Substitutions in a nanobody designed against quinol monooxygenase YgiN

The target was quinol monooxygenase YgiN from Eubacteriales: MIIDLIKFTAKTDCIDSAIRAMKTQTAQNRRDEGCLMSHVFQSGRNPAELYMLLGWENREALEKHLAAPHDAEFRADMDDKIAGPPEFFDWTQLV

The starting nanobody, numbered sequentially along its chain, was: EVQLVESGGGLVQPGGSLRLSCVGSGRTYRSYYMGWYRQAPGQEPEFLARISYFDKTTYADSVKGRFTISRDLAKSTVYLQMDYLKPEDTAVYYCNAYNAVTGDEAWGQGTQVTVSS

Predicted starting complex, target first:
Amino acid sequence: MIIDLIKFTAKTDCIDSAIRAMKTQTAQNRRDEGCLMSHVFQSGRNPAELYMLLGWENREALEKHLAAPHDAEFRADMDDKIAGPPEFFDWTQLV
Amino acid sequence: EVQLVESGGGLVQPGGSLRLSCVGSGRTYRSYYMGWYRQAPGQEPEFLARISYFDKTTYADSVKGRFTISRDLAKSTVYLQMDYLKPEDTAVYYCNAYNAVTGDEAWGQGTQVTVSS
């Protein structure tokens, strides 16, 4: 399984709209072929810090997702809601 | 670490077009702003264009309207379409990756573009 963990920092007045966009993307991700999990988390310490956790069966499934129209729509929707660039984490699942 | 490889440079007549490609690698590639710079002999490097994760683009005034940056996230590739080329565009063109969160930066090896009759 390929893990894709992404941190978005929302603008303080855009937290709710960013969460709504991420929830829509999560529902669409779960319909993508080879999507094994798609979850959104909010930091309890800083409510502007939002995380998306994705799991893909293989690299081909991830590449199809990255080329999907709904992913481009998500990026366009998030652009004006995020305070800076997203952070991508190079993590390996251990259990 | 992000690694970058440019291609697509060459010799072209004035008024012609070229498309440069830059293939990136590394698991955090999508974190980076991707950009193009050029350097002629004896000159300082010149910023040309940059594209973000959100496909937001920025252009230097010297190339605005003639050059177009784009990218394909699935292929980890950024492109520079160069139209209406002039002899003054002759330079080595470099792909750049910059992570605004970490400050990490990477450069490609460069590709020569020569605009001449």

All structures and effects on binding described here were predicted by computation, and none was measured.

The first mutant combined Ser31Tyr, Tyr33Ile and Phe54Asp and was predicted to bind far worse than the starting design, which remained the baseline. Originally, binder Ser31 hydrogen-bonded to the backbone of target Phe88, Tyr33 rested on target Pro85, and Phe54 in CDR2 sat among target Arg75, Met78, Asp79, Ile82 and Pro86. The mutant could not be placed reliably. A carboxylate would plausibly suit that largely nonpolar site poorly, especially beside target Asp79, but the substitutions were not tested separately.

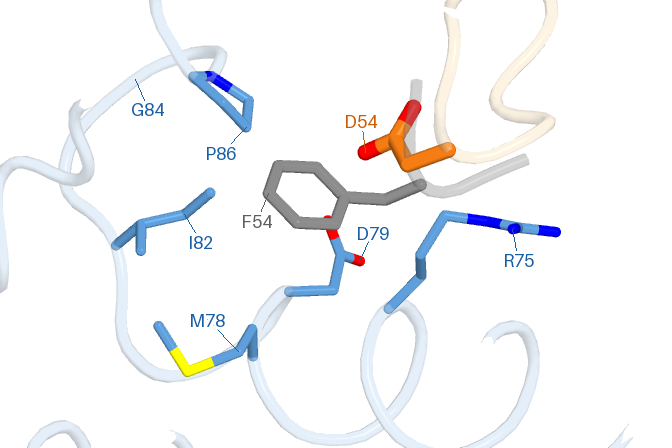
Phe54Asp, with the old side chain in gray, the new one in orange, and target residues including Arg75, Met78, Asp79 and Ile82 in blue. Only one of the repeated predictions is pictured each time, with dashes for its possible hydrogen bonds; the discussion ignores those that don't recur across predictions.

Ser31Gly with Val101Ile gave a predicted gain and became the baseline. In CDR3, Ile101 kept the valine's contact with target Pro85 and also reached target Glu87. In CDR1, Gly31 gave up the hydrogen bond to target Phe88, while binder Thr28 came to lie against that residue. The longer aliphatic side chain, a resettled CDR1, or both may have helped.

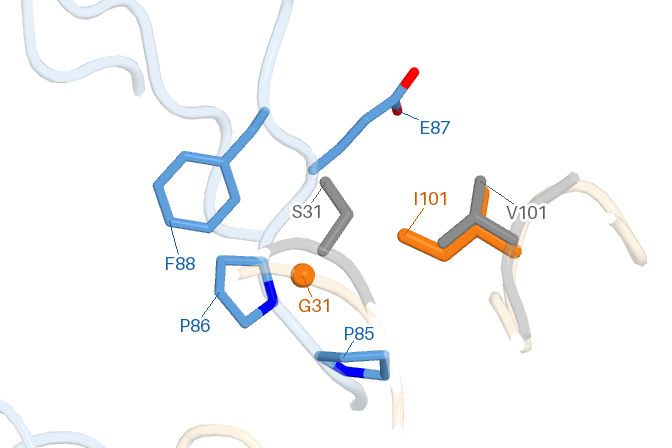
Ser31Gly and Val101Ile beside target Pro85, Pro86, Glu87 and Phe88.

Arg27Leu left predicted binding about the same and was not retained. This CDR1 arginine had formed a salt bridge with target Asp90 and a hydrogen bond to the backbone of target Trp91. Leucine leaned on target Leu62 instead, so the new hydrophobic contact may have offset the polar losses.

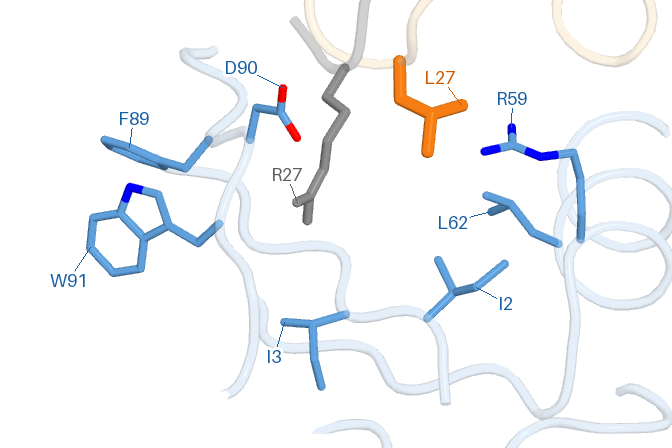
Arg27Leu with target Leu62, Asp90 and Trp91.

The mutant carrying Arg27Glu and Asp55Thr was expected to bind much like the baseline, which was kept. Glu27 sat close to the like charge of target Asp90 but found a salt bridge with target Arg59. In CDR2, Thr55 lost the aspartate's salt bridge to target Arg75 and only grazed target Ala76. Neither original ion pair appeared indispensable, although opposing effects could have cancelled.

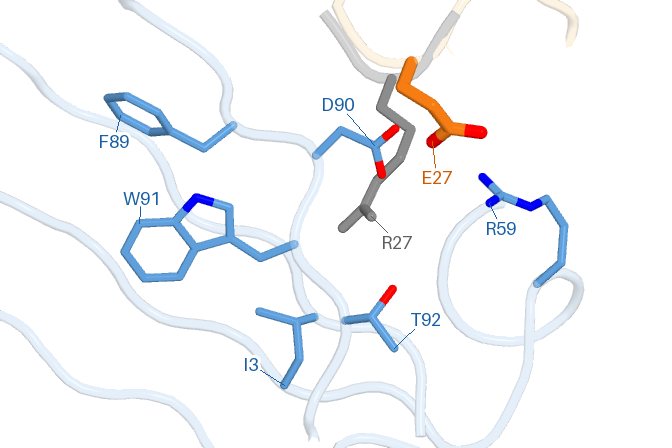
Arg27Glu with target Arg59, Asp90 and Trp91.

Arg30Val with Asp55Tyr produced a large predicted loss and was discarded. Binder Arg30 in CDR1 had paired with target Asp4 while lying against target Leu66 and Phe88, and Asp55 had paired with target Arg75. No dependable binding arrangement emerged for the mutant. Valine has neither the reach nor the charge of arginine, which offered a likely explanation, though the bulky tyrosine may have contributed.

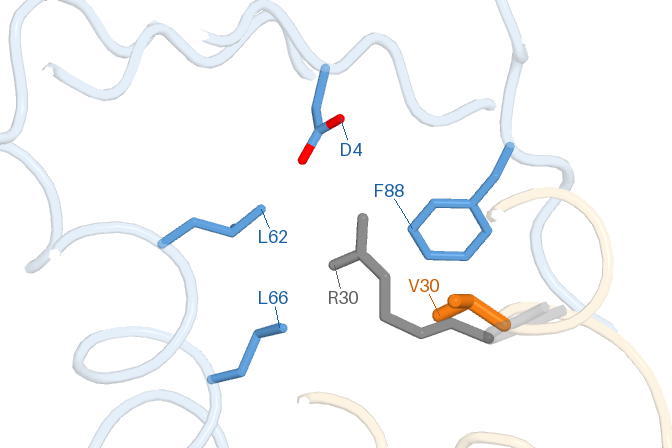
Arg30Val with target Asp4, Leu66 and Phe88.

Asp55Gly alone was predicted to bind better and was carried forward. Glycine made no persistent target contact, and the salt bridge to target Arg75 disappeared. So did the backbone hydrogen bond from binder Tyr53 to target Arg75 and a salt bridge between binder Lys56 and target Asp79. The only addition was binder Ala100 against target Pro85. These contacts did not readily explain the gain; glycine may have eased the CDR2 turn.

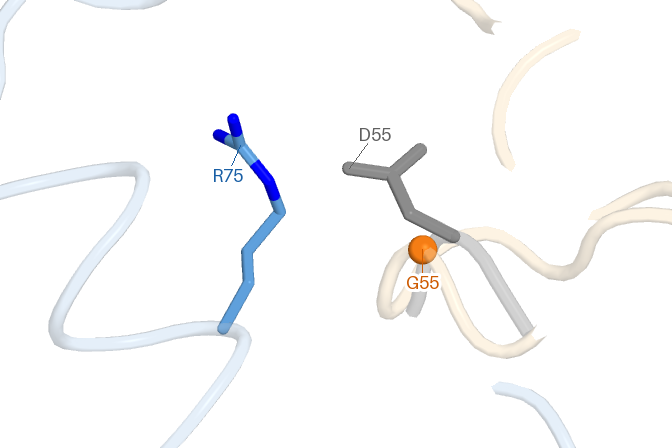
Asp55Gly beside target Arg75.

Arg27His and Phe54Tyr together made a much poorer predicted binder, and the baseline stood. Arg27 had been paired with target Asp90, and Phe54 had been surrounded by target Phe8, Arg75, Met78, Asp79, Ile82 and Pro86. The mutant's position was too uncertain to assign contacts. Burying a hydroxyl could have been costly, as could replacing a cation with mostly neutral histidine, although leucine had been tolerated at position 27.

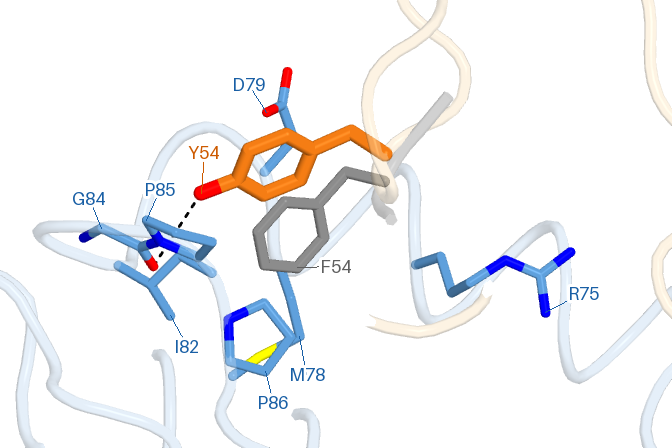
Phe54Tyr among target Arg75, Met78, Asp79, Ile82 and Pro86.

Arg27Lys had no appreciable effect on predicted affinity and was set aside. Lysine reproduced both the packing and the salt bridge with target Asp90, suggesting that either long, positively charged side chain could serve there.

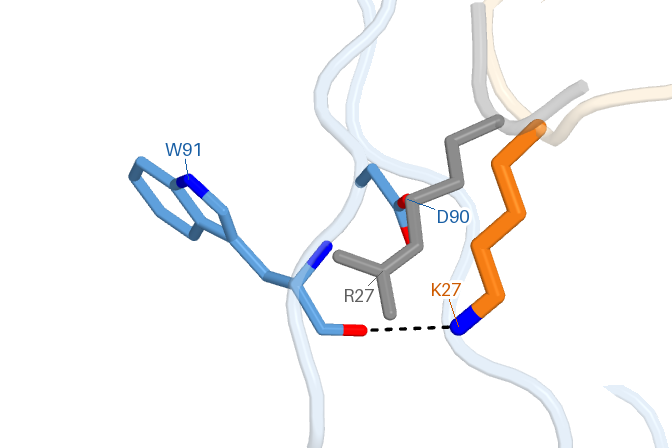
Arg27Lys with target Asp90 and Trp91.

Combining Arg27Lys, Thr28Met and Tyr33Ile was expected to reduce affinity, so the baseline was unchanged. Lys27 kept the salt bridge, and Met28 extended the threonine's contact with target Phe88 to target Phe89 and Asp90. However, Ile33 lost the tyrosine's hold on target Pro85, and binder Ala100 also left that proline. Uncovering the proline was the most plausible cause, although this mutant did not isolate it.

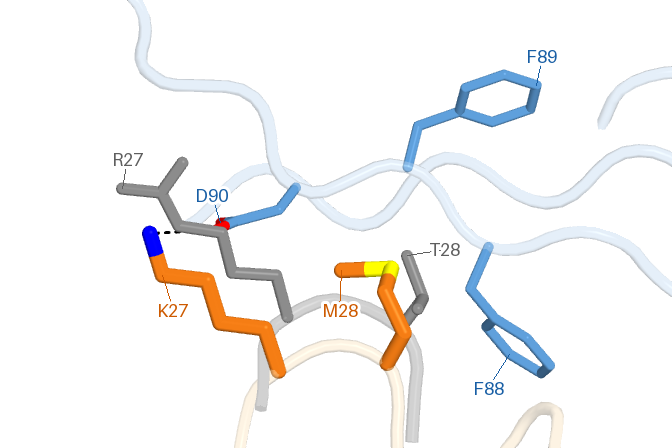
Arg27Lys and Thr28Met along target Phe88, Phe89 and Asp90.

Tyr33Ser with Asn99Tyr yielded a better predicted binder, which became the baseline. Ser33 no longer reached target Pro85, but Tyr99 in CDR3, replacing an asparagine with no stable contact, lay against that proline and hydrogen-bonded to the backbone of target Pro86. Aromatic rings pack well against proline, and the pair appeared to move this role from CDR1 to CDR3 while adding a polar anchor.

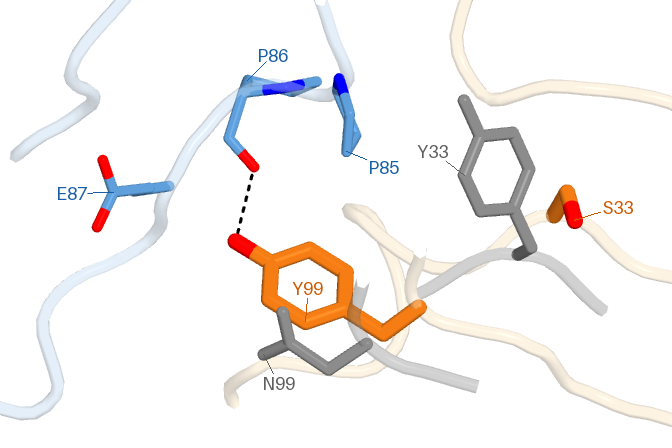
Asn99Tyr and Tyr33Ser near target Pro85, Pro86 and Glu87.

A large predicted loss followed Arg30Asn with Tyr99Asn, and neither was kept. Asn30 only brushed target Leu66 and Arg75, forfeiting the salt bridge to target Asp4 and the packing against target Phe88. Asn99 lost the tyrosine's contacts with target Pro85 and Pro86, and binder Phe54 also slipped off the latter. A new hydrogen bond from binder Arg27 to the backbone of target Ile3 evidently did not compensate for weakening both CDR1 and CDR3.

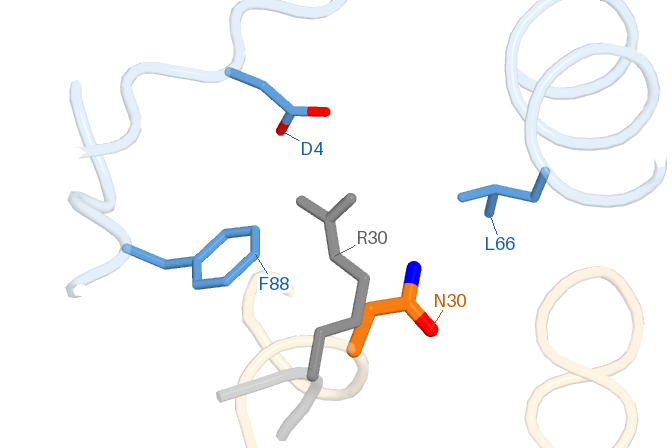
Arg30Asn with target Asp4, Leu66 and Phe88.

Arg27Lys with Ile101Asn was predicted to bind about as well as the baseline and was not adopted. Lysine again preserved the pairing with target Asp90. Asn101 lost the isoleucine's contact with target Glu87, but stayed against target Pro85 and hydrogen-bonded to its backbone, apparently an even exchange.

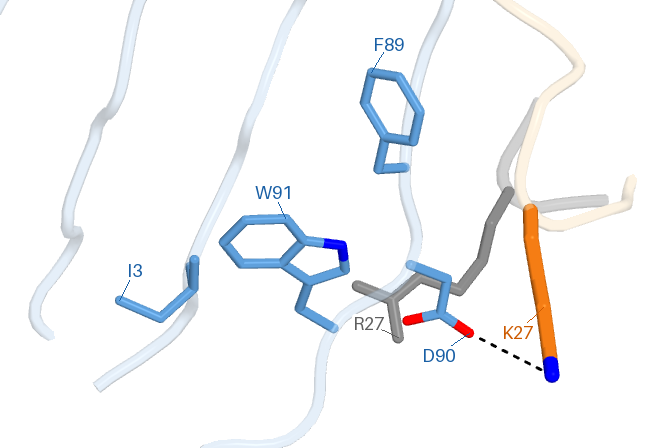
Arg27Lys with target Ile3, Phe89, Asp90 and Trp91.

The reversion Ile101Val was predicted to bind worse, and isoleucine stayed. Valine still touched target Pro85 but fell short of target Glu87, and binder Phe54 lost contact with target Pro86. Unlike asparagine, valine could offer no side-chain hydrogen bond in return. This single substitution suggested that Ile101 had contributed to the earlier gain made alongside Ser31Gly.

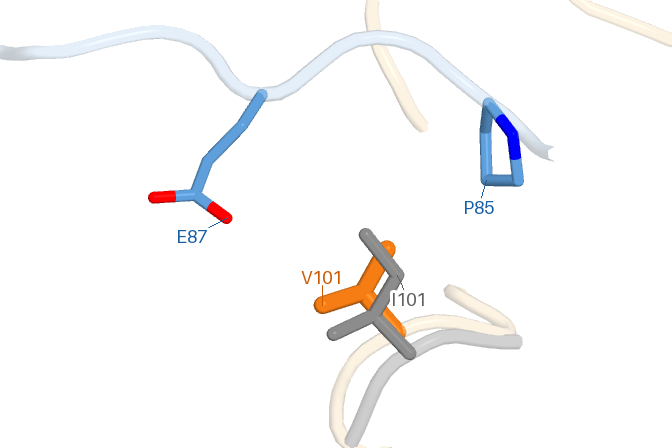
Ile101Val beside target Pro85 and Glu87.

Arg27Asn, Arg30His and Lys56Gln were together expected to reduce affinity sharply and were rejected. In the baseline, these binder positions met target Asp90, Asp4 and Asp79, respectively, the first two through salt bridges. The mutant had no trustworthy bound structure. Removing so much positive charge opposite an acidic surface was probably unfavorable, and the result matched the other mutants lacking Arg30.

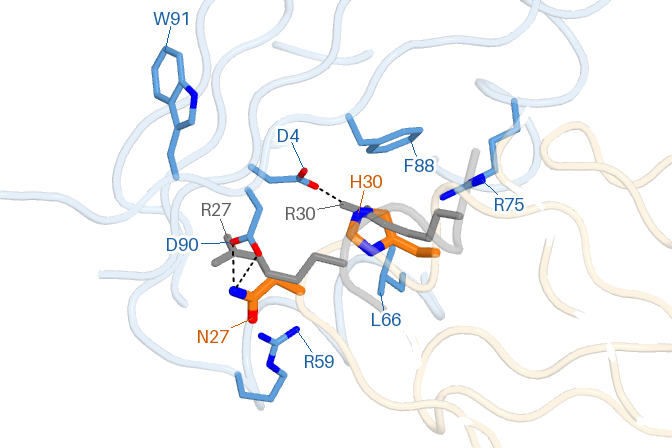
Arg30His and Arg27Asn with target Asp4, Leu66, Phe88 and Asp90.

Thr28Leu with Gly31Ala was neutral for predicted binding, leaving the baseline in place. Both new side chains settled against target Phe88, which their predecessors had only skimmed in the baseline, and binder framework residue Ala74 gained contact with target Ala67. The contacts did not explain why this extra packing brought no benefit.

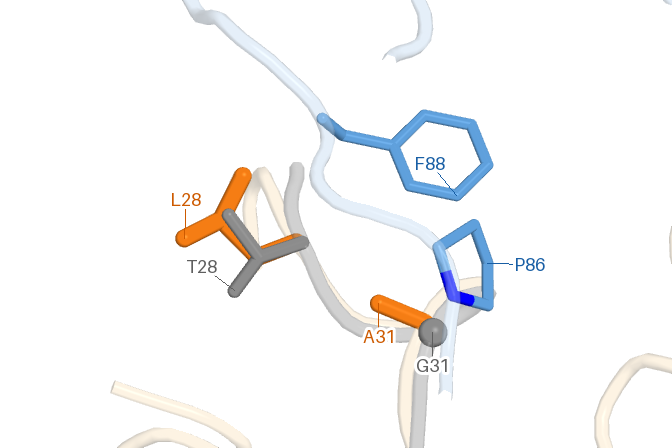
Gly31Ala and Thr28Leu near target Pro86 and Phe88.

Thr28Ala made little difference to predicted affinity and was not carried forward. Alanine, like threonine, made only glancing contact with target Phe88, implying that the threonine hydroxyl added little. Binder Phe54 lost its contact with target Pro86 here as well, so that change alone was unlikely to account for the earlier losses.

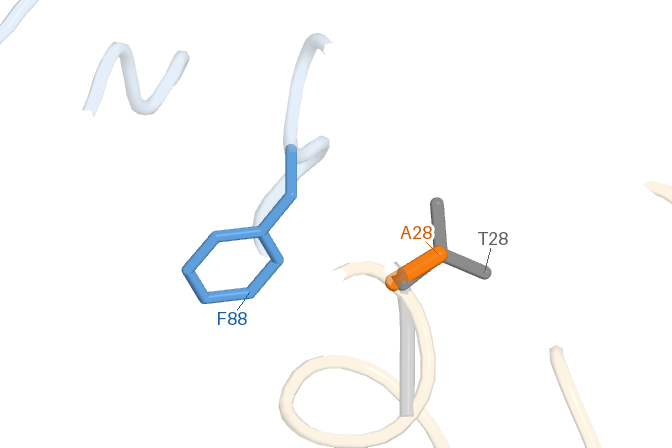
Thr28Ala beside target Phe88.

The mutant bearing Phe54Tyr and Tyr99Val was a far poorer predicted binder and was dropped. Tyr54 retained the phenylalanine's contacts with target Arg75, Met78, Asp79, Ile82 and Pro86. Val99 lost both the packing against target Pro85 and the hydrogen bond to target Pro86, and binder Ala100 also came away from target Pro85. The visible damage thus lay in CDR3, but a cost from the added hydroxyl remained possible, since both mutants containing Tyr54 fared badly.

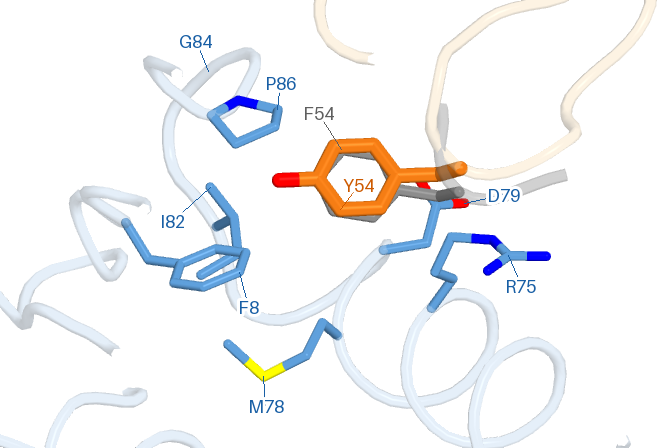
Phe54Tyr among target Phe8, Arg75, Met78, Asp79, Ile82 and Pro86.

Arg27Lys, Thr28Phe and Ser52Thr were jointly expected to enhance affinity, and this mutant became the baseline. Phe28 spread across target Phe88, Phe89 and Asp90, where threonine had scarcely reached the first of these. Lys27 maintained the salt bridge. Thr52 in CDR2, like serine, made no lasting target contact, though nearby binder Phe54 gained contact with target Phe8. The new aromatic ring was a likely contributor, given that Arg27Lys alone had been neutral, but an indirect effect of Thr52 could not be excluded.

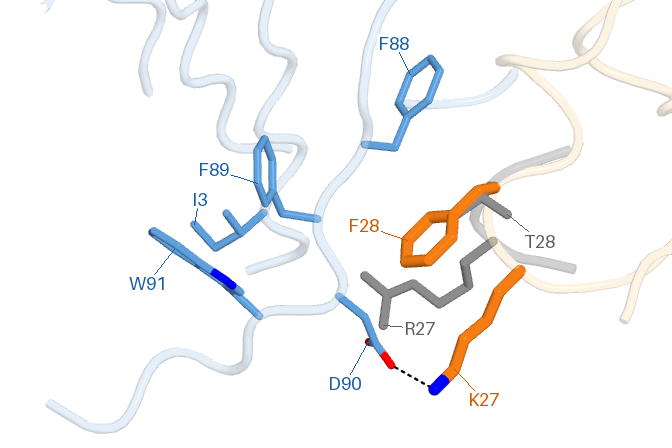
Arg27Lys and Thr28Phe along target Phe88, Phe89, Asp90 and Trp91.

Phe28Ile with Arg30Gly was predicted to bind much worse and was not retained. Ile28 lost the ring's contacts with target residues 88 to 90, and Gly30 kept only a faint contact with target Phe88. CDR1 appeared to rearrange, with binder Lys27 pairing with target Asp4 and binder Tyr29 moving against target Leu66 and Phe88. Meanwhile, binder Tyr53 and Phe54 both left target Phe8, and Tyr53 lost its backbone hydrogen bond to target Arg75, which had been present again in the baseline. Neighbors therefore took over the arginine's partners without restoring predicted affinity.

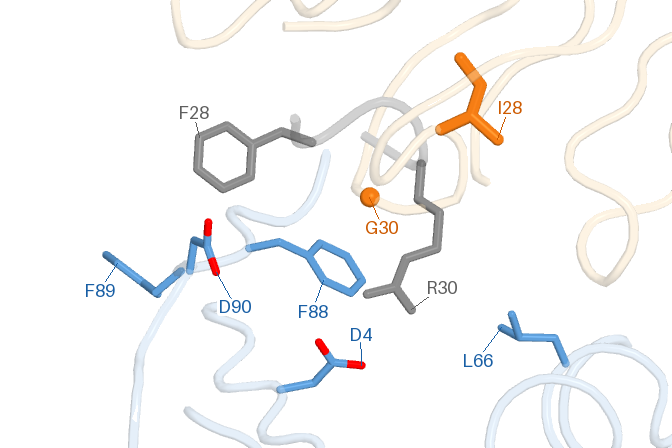
Arg30Gly and Phe28Ile with target Asp4, Leu66, Phe88, Phe89 and Asp90.

The best design overall carried Arg27Lys, Thr28Phe, Ser31Gly, Tyr33Ser, Ser52Thr, Asp55Gly, Asn99Tyr and Val101Ile. It was predicted to bind far better than the starting nanobody, and its interface was modelled with confidence.

Its sequence was: EVQLVESGGGLVQPGGSLRLSCVGSGKFYRGYSMGWYRQAPGQEPEFLARITYFGKTTYADSVKGRFTISRDLAKSTVYLQMDYLKPEDTAVYYCNAYYAITGDEAWGQGTQVTVSS

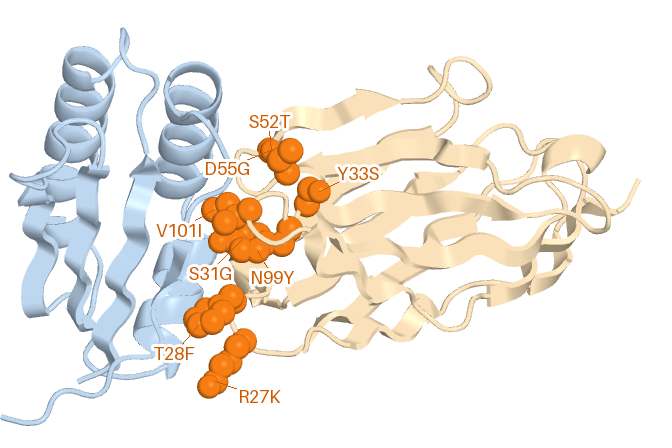
The whole final complex, with the target in pale blue, the binder in pale orange, and side chains that differ from the start as orange spheres.

Taken together, the predictions favored a binder that covered the target segment from Pro85 to Asp90 with rings and other nonpolar groups and met nearby aspartates with positive charge. In CDR1, they favored arginine at position 30, whose length let it pair with target Asp4 while lying against target Leu66 and Phe88, and phenylalanine at 28 along target Phe88 to Asp90. Position 27 was permissive, with lysine or arginine pairing equally well with target Asp90. In CDR2, the preferred arrangement had Tyr53 against target Phe8, Arg75, Pro86 and Phe88, Phe54 in the site lined by target Met78 and Ile82, and glycine at 55. In CDR3, it had Tyr99, Ala100 and Ile101 around target Pro85, with asparagine an acceptable alternative at 101. Binder Lys56 and framework residues Leu73 and Ala74 completed the interface against the target's helices.

The predictions disfavored shortening binder Ile101 to valine, and removing the tyrosine from the surface facing target Pro85 without supplying another. Every mutant that replaced binder Arg30, or put a more polar side chain in place of Phe54, showed a large predicted loss. Those substitutions always came with others, so their individual costs remained inferred, but they were the clearest changes to avoid.